The target is an RNase H type-1 domain-containing protein from Cannabis sativa.

Target sequence: MGDISKSNCWRKPDEYTVKVNVDGATFEAHQKFGFGCVARDHHGKLIEANSESRWDCVSAEIAEVIGIKEALSWIKRKGWDRVVVESDALVVVQAINSSVHMPSQFGLLVENCRTIVASLNNVLISYVNRSANRAAHCVARGSYLLSGCIFNELNAPLSLCDIVKADAC

Starting minibinder sequence: SYKITLDDIEEMIDIMKMALQYHQRVYKLSKKKSKITLEKIELLQILIDYFEKNKYKGEYEKLHRIFVKESKFIQ

Modelled complex:
Amino acid sequence: MGDISKSNCWRKPDEYTVKVNVDGATFEAHQKFGFGCVARDHHGKLIEANSESRWDCVSAEIAEVIGIKEALSWIKRKGWDRVVVESDALVVVQAINSSVHMPSQFGLLVENCRTIVASLNNVLISYVNRSANRAAHCVARGSYLLSGCIFNELNAPLSLCDIVKADAC
Amino acid sequence: SYKITLDDIEEMIDIMKMALQYHQRVYKLSKKKSKITLEKIELLQILIDYFEKNKYKGEYEKLHRIFVKESKFIQ
Repeated sequence: MGDISKSNCWRKPDEYTVKVNVDGATFEAHQKFGFGCVARDHHGKLIEANSESRWDCVSAEIAEVIGIKEALSWIKRKGWDRVVVESDALVVVQAINSSVHMPSQFGLLVENCRTIVASLNNVLISYVNRSANRAAHCVARGSYLLSGCIFNELNAPLSLCDIVKADAC
Repeated sequence: SYKITLDDIEEMIDIMKMALQYHQRVYKLSKKKSKITLEKIELLQILIDYFEKNKYKGEYEKLHRIFVKESKFIQ
């Protein structure tokens, strides 16, 4: 019997690797969308998280791919050398990791992600179950009122701290 | 034509709770206590309490309007 419990749980990255979890959120009632990014070290400790929300009605997939694009740009600005990016948007992850050309808004965003990945030294983009992406989900949901906020161990909302602590066990 | 649901109200409450947690920690950590941050904390506390007490009364459009109006200050 394989270790099926690990496929449902967030897993610490390898030593010297930063793990970045990403999620998008749509706020249909308010014509907004947002996204959240959470970076953790090999101990599972919060390095930094951030979120953004924008006044626009987009599909969940568009919110997800925008979130990943912004996470990749963030990774580039931070200068982290070895990064695993995780998203629960399977279609988006598969699209970014392929070479398929798609003439659409989604396709243009995917191409932007591929370009940023190509400019980085050692970044992998992986799919995870929603149960392994709870920290990013929390930050994305909070983005409506906390756009542009940068979270660390000292100022992060306690609900995020609780998830990060639970994930590290 | 979008109709506000109870799930939307619960989402607004969760958003406000997370914002409250953040502003409370920022306020506690600051050397100079911001009056604006304190006002955001007080408003969020009032709104959460009001929404929790009223979420089952079926006045979702009223709660939505309050959330949108007050969010402009909190953001």

All structures and binding effects described here were predicted by computation, and none was measured.

The first design made the binder replacements Tyr22→Val and Arg25→Thr, and its predicted binding was far weaker than that of the starting sequence. In helix 1, Tyr22 had rested against the target's Leu146, Cys149, Phe151 and Asn155, while Arg25 had hydrogen-bonded to the target backbone at Glu153, Leu154 and Ala156. Valine kept only part of that packing, adding target Pro157, and the short threonine made none of the hydrogen bonds. Either loss could have mattered.

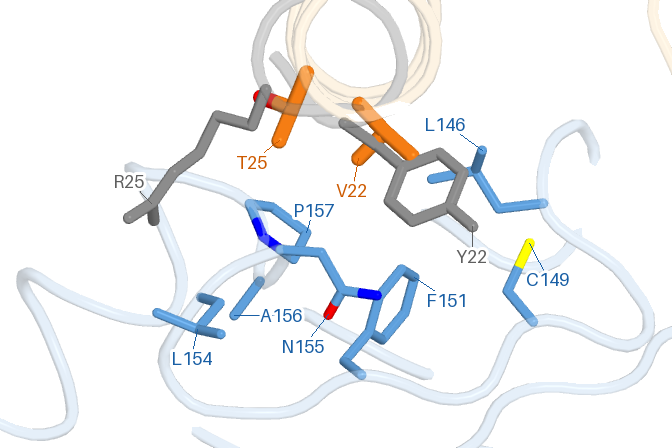
Tyr22→Val and Arg25→Thr near target Leu146, Phe151 and Asn155, with old side chains in gray, new ones in orange and target residues in blue. In every panel, a dashed line is a polar contact in that particular model; only those that persist from model to model count as bonds in the text.

Val68→Thr with Gln75→Met outperformed the starting sequence in silico. Position 68, in helix 3, only grazed target His30 with either side chain. At the binder's C-terminus, methionine kept glutamine's contact with target Leu145 and also reached target Trp55, so added nonpolar packing was the likelier source of the gain. This design became the parent, the sequence on which further replacements were made and against which they were judged.

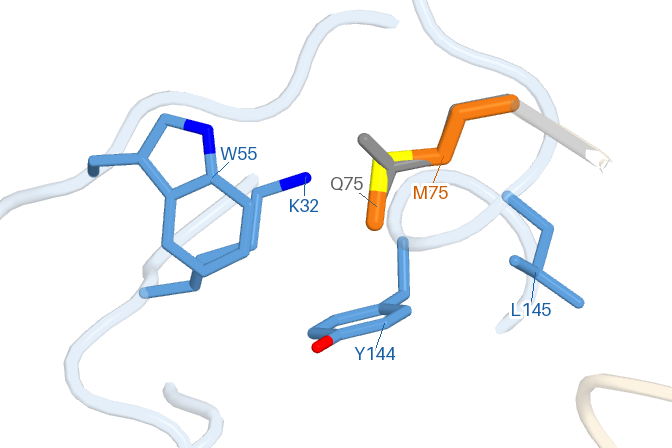
Gln75→Met beside target Lys32, Trp55, Tyr144 and Leu145.

Tyr2→Trp and Tyr22→Ala produced a far poorer predicted binder. It could not be placed reliably on the target, so its contacts were unknown. In the parent, Tyr2 in the N-terminal loop had touched target Glu28 and Ala29. Alanine at 22 presumably left target Leu146 and Phe151 without their aromatic partner, although the bulkier tryptophan may also have contributed.

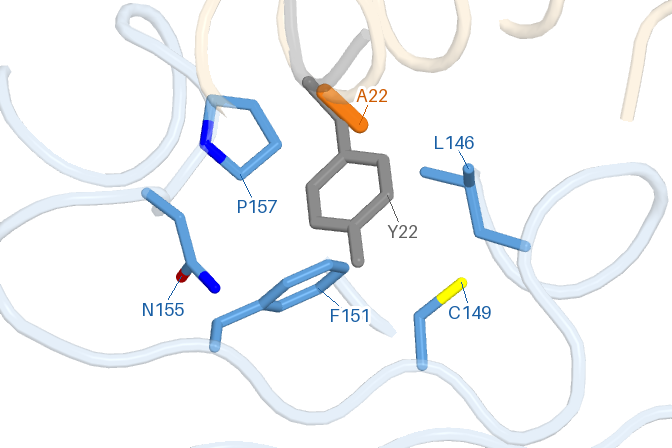
Tyr22→Ala laid onto the parent's pose, near target Leu146, Cys149 and Phe151.

With Tyr2→Gly and Tyr22→Ser, predicted binding was again much weaker, and no dependable model of the complex emerged. Both aromatic rings were gone, and a small polar serine would be expected to suit the largely nonpolar patch around target Phe151 poorly.

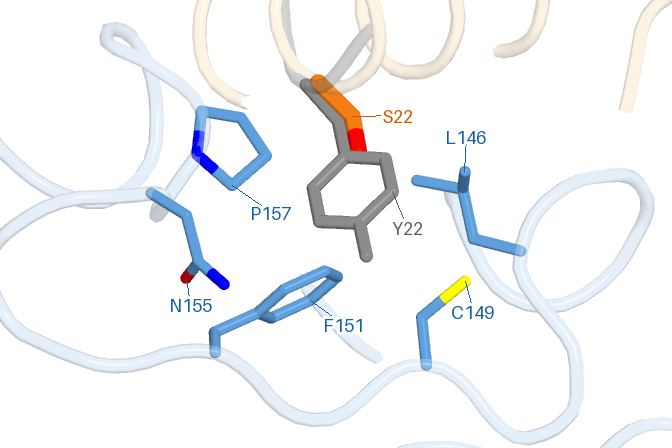
Tyr22→Ser superimposed on the parent's pose, with target Leu146, Phe151 and Pro157.

Leu29→Asn together with His64→Phe gave a better predicted binder. At binder position 29, packing against target Leu154 and Asn155 gave way to a hydrogen bond with the Leu154 backbone. Position 64 made the opposite trade: histidine had hydrogen-bonded to the target's Ala29 backbone and His30, whereas phenylalanine simply lay against both residues. Either exchange might have supplied the gain, and both were carried into the new parent.

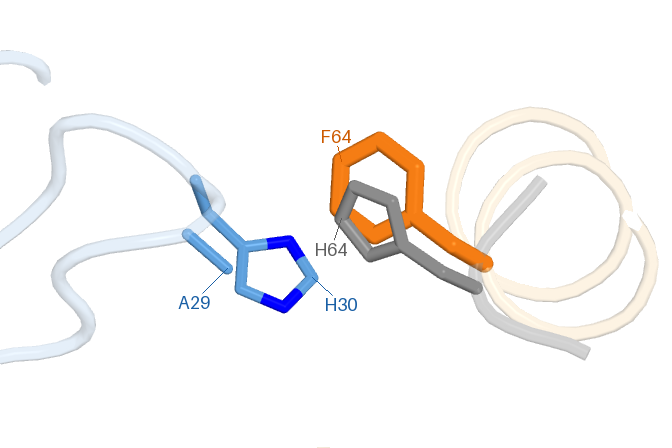
His64→Phe next to target Ala29 and His30.

The design carrying Asp8→Val and Phe64→Tyr underperformed the parent in silico. Binder position 8 remained at the fringe, near target Ala29. Tyrosine preserved the ring's packing and added a hydrogen bond to the Ala29 backbone, while binder Met18 lost touch with target Leu146. These contacts did not clearly explain the decline, but an extra hydrogen bond was evidently no guarantee of improvement.

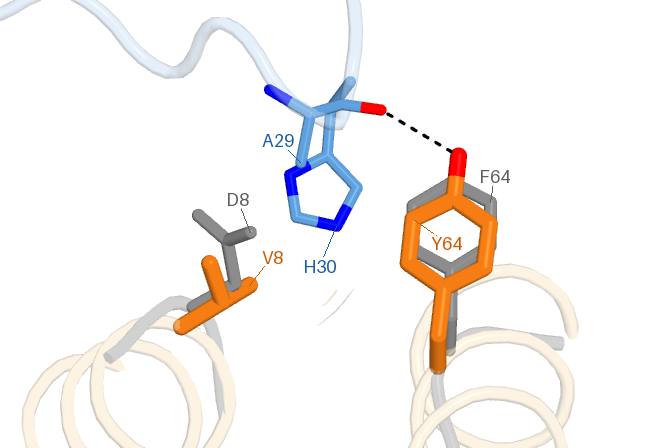
Phe64→Tyr and Asp8→Val with target Ala29 and His30.

Pairing Tyr22→Val with Arg25→Ala made predicted binding far weaker. Valine again failed to reach target Cys149 and Asn155. Alanine still touched Asn155, but its methyl group could not replace arginine's hydrogen bonds to the target loop. As in the first design, the result suggested that this loop called for large side chains at one or both positions.

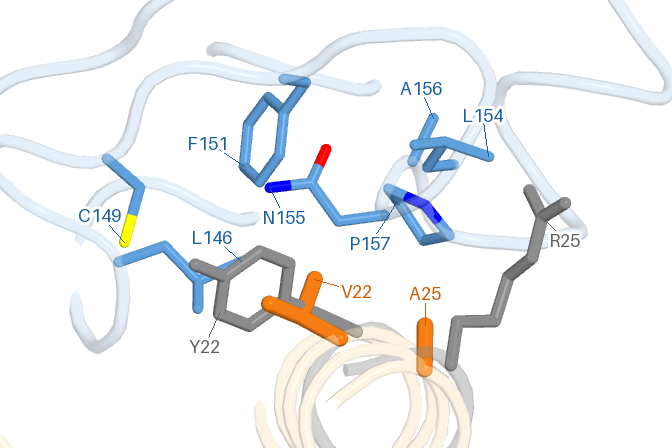
Tyr22→Val and Arg25→Ala facing target Phe151, Leu154, Asn155 and Ala156.

Leu44→Arg and Phe67→Tyr underperformed by a wide margin in silico. Position 44, in helix 2, still only brushed target Leu145, and the ring at 67 still met target His30 and Tyr144. Elsewhere, binder Met12, Ile15 and Ile74 lost their respective contacts with target His30, Phe27 and Leu145. The added charge or hydroxyl may have disturbed how the binder's helices sat together.

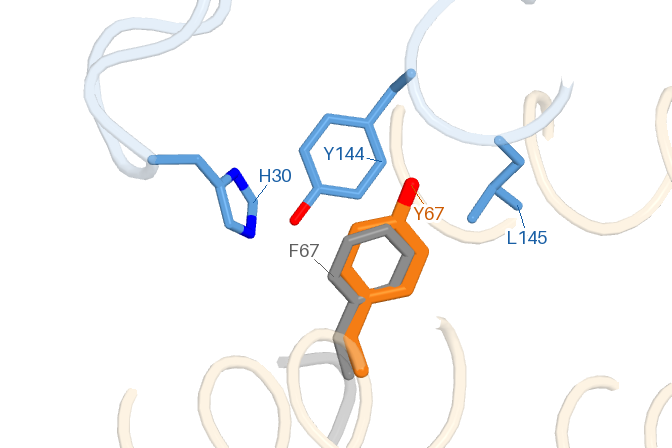
Phe67→Tyr among target His30, Tyr144 and Leu145.

Asp14→Glu with Phe64→Ser left predicted binding about the same, and the parent was retained. Binder Asp14 had formed a salt bridge with target Arg141, whereas the longer glutamate found no lasting partner. Serine exchanged the ring's packing for a hydrogen bond to target His30. Unless opposing effects cancelled, neither the salt bridge nor a ring at 64 was essential.

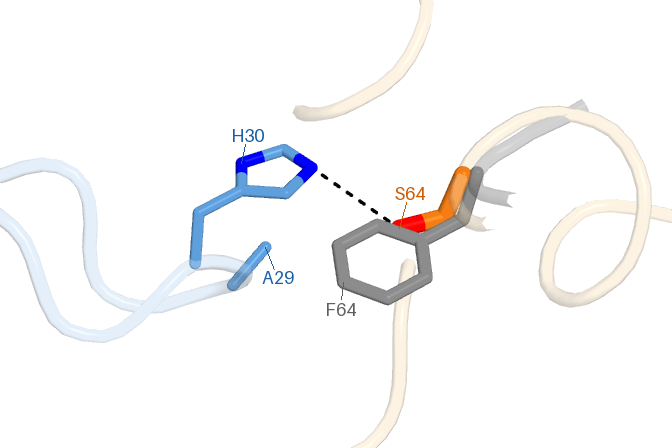
Phe64→Ser alongside target Ala29 and His30.

After Gln21→Glu and Ile74→Leu, predicted binding was stronger, and this design became the parent. Glutamate kept glutamine's hydrogen bonds to the target's Leu158 and Ser159 backbone and to the Ser159 side chain, and added packing against Ser159. These residues begin a target helix, where exposed backbone NH groups generally favor a negative charge. That was a plausible explanation, although the change at 74, where both isomers touched target Leu145, could have shared the credit.

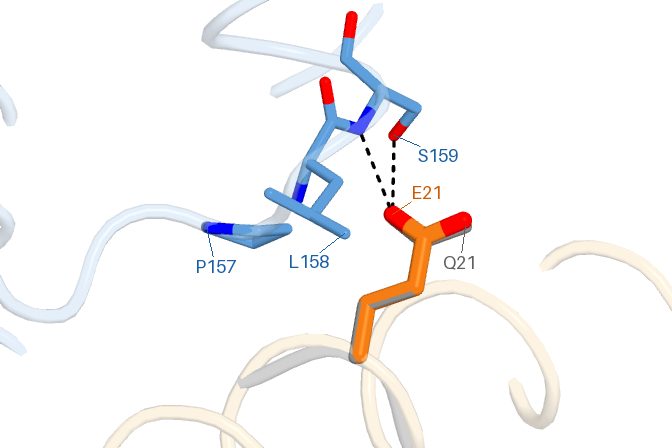
Gln21→Glu at target Pro157, Leu158 and Ser159.

Glu21→Lys and Tyr22→Ile yielded a much poorer predicted binder, with no trustworthy placement on the target. Lysine reversed the charge facing the start of the target helix at Leu158, and isoleucine removed the ring that had lain against target Phe151. Both changes were chemically plausible causes.

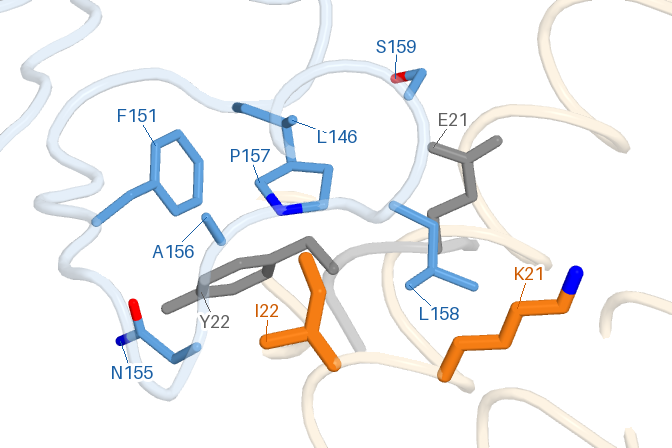
Tyr22→Ile and Glu21→Lys near target Leu146, Phe151, Pro157 and Ser159.

The combination of Glu21→Ala and Phe64→Tyr greatly underperformed the parent in silico. Alanine retained contact with target Pro157 but gave up the hydrogen bonds to Leu158 and Ser159, and the salt bridge from binder Asp14 to target Arg141 also disappeared. Tyrosine again bonded to the target's Ala29 backbone, which apparently did not compensate.

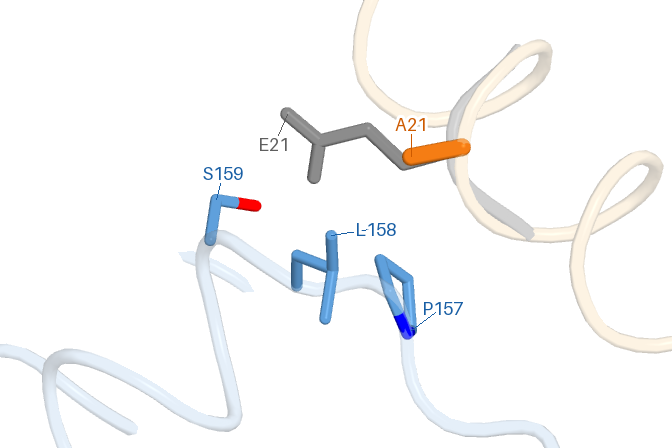
Glu21→Ala beside target Pro157, Leu158 and Ser159.

Ala19→His with Leu74→Ile led to far weaker predicted binding, and the complex could not be modelled with confidence. Isoleucine at 74 had been accommodated in earlier parents, which pointed to histidine as the larger problem. Binder Ala19 had sat against target Leu145 and Leu146, probably leaving too little room for a polar ring.

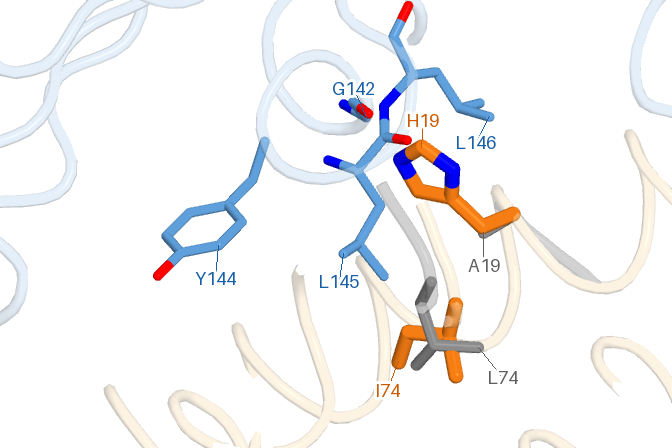
Ala19→His and Leu74→Ile laid onto the parent's pose, with target Gly142, Tyr144, Leu145 and Leu146.

Met12→Leu and Leu44→Tyr also made a much poorer predicted binder. Leucine lost methionine's contact with target His30, while tyrosine reached target Leu145. Binder Glu11 gained a salt bridge to target Arg141, but it and Ile15 came away from target Phe27, and binder Tyr2 from target Glu28. Losses around Phe27 and His30 may have outweighed the new contacts, echoing the design with arginine at 44.

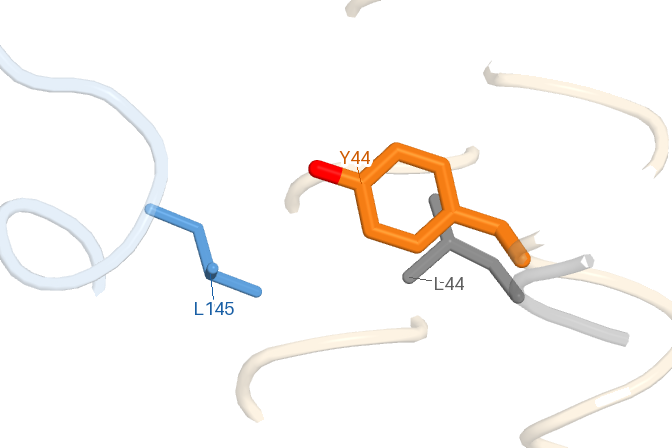
Leu44→Tyr next to target Leu145.

With Glu21→Gln and Phe64→Tyr, the design underperformed heavily in silico. Glutamine preserved the hydrogen bonds to target Leu158 and Ser159 but lacked the charge and the packing against Ser159, and tyrosine bonded to target Ala29 as before. The result fitted a preference for glutamate at 21, a cost of tyrosine at 64, or both, though such modest contact changes did not explain its size.

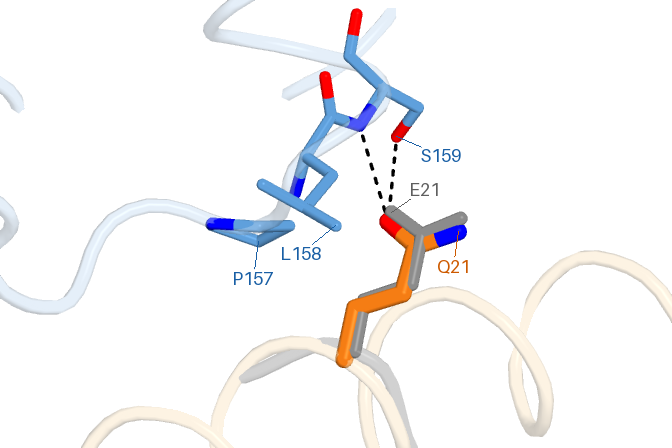
Glu21→Gln with target Pro157, Leu158 and Ser159.

Tyr2→Phe plus Glu21→Ala gave far weaker predicted binding than the parent. Phenylalanine maintained the contacts with target Glu28 and Ala29, whereas alanine touched only target Pro157. The loss of glutamate's hydrogen bonds was therefore the more probable cause.

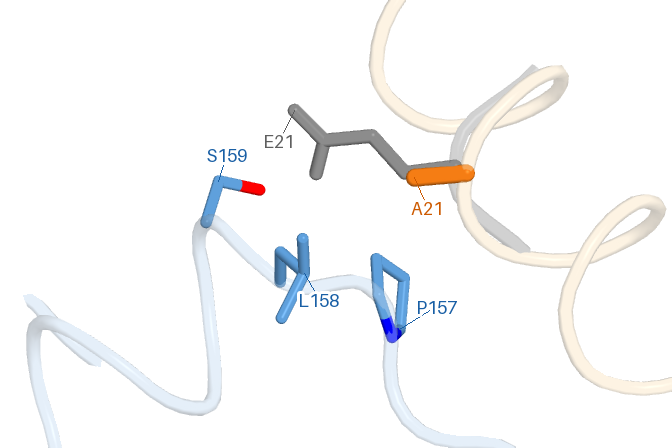
Glu21→Ala facing target Pro157, Leu158 and Ser159.

The best design overall carried Gln21→Glu, Leu29→Asn, His64→Phe, Val68→Thr, Ile74→Leu and Gln75→Met. It was a far better predicted binder than the starting sequence, and its interface was modelled with confidence.

Final sequence: SYKITLDDIEEMIDIMKMALEYHQRVYKNSKKKSKITLEKIELLQILIDYFEKNKYKGEYEKLFRIFTKESKFLM

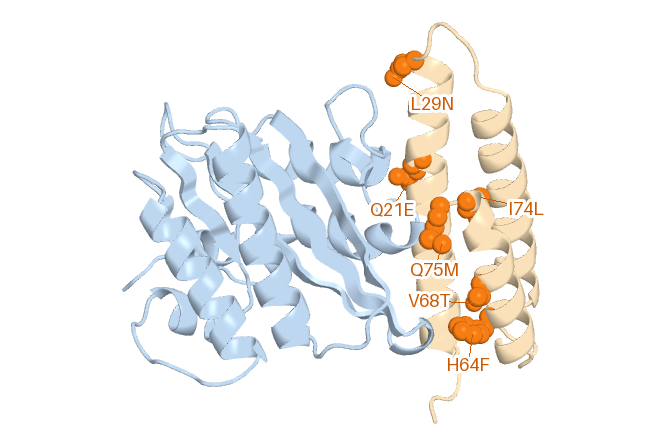
The whole final complex, with the target in pale blue, the binder in pale orange and the side chains that differ from the start as orange spheres.

Taken together, the predictions favored an interface built on binder helix 1, although paired replacements made each positional preference an inference. That helix presented a small alanine at 19 to target Leu145 and Leu146, glutamate at 21 to the helix beginning at target Leu158, tyrosine at 22 to the patch around target Phe151, and arginine at 25 and asparagine at 29 to the backbone around target Leu154. Nonpolar binder side chains at 12, 15 and 67 covered the target's Phe27, His30 and Tyr144, while leucine at 74 and methionine at 75 covered its Leu145 and Trp55. Binder position 64 accepted phenylalanine or serine, but every design with tyrosine there fared worse. The predictions argued against shrinking binder residues 22 and 25, removing or reversing the charge at 21, enlarging 19, or introducing arginine or tyrosine at 44 in combinations that loosened the packing against target Phe27 and His30.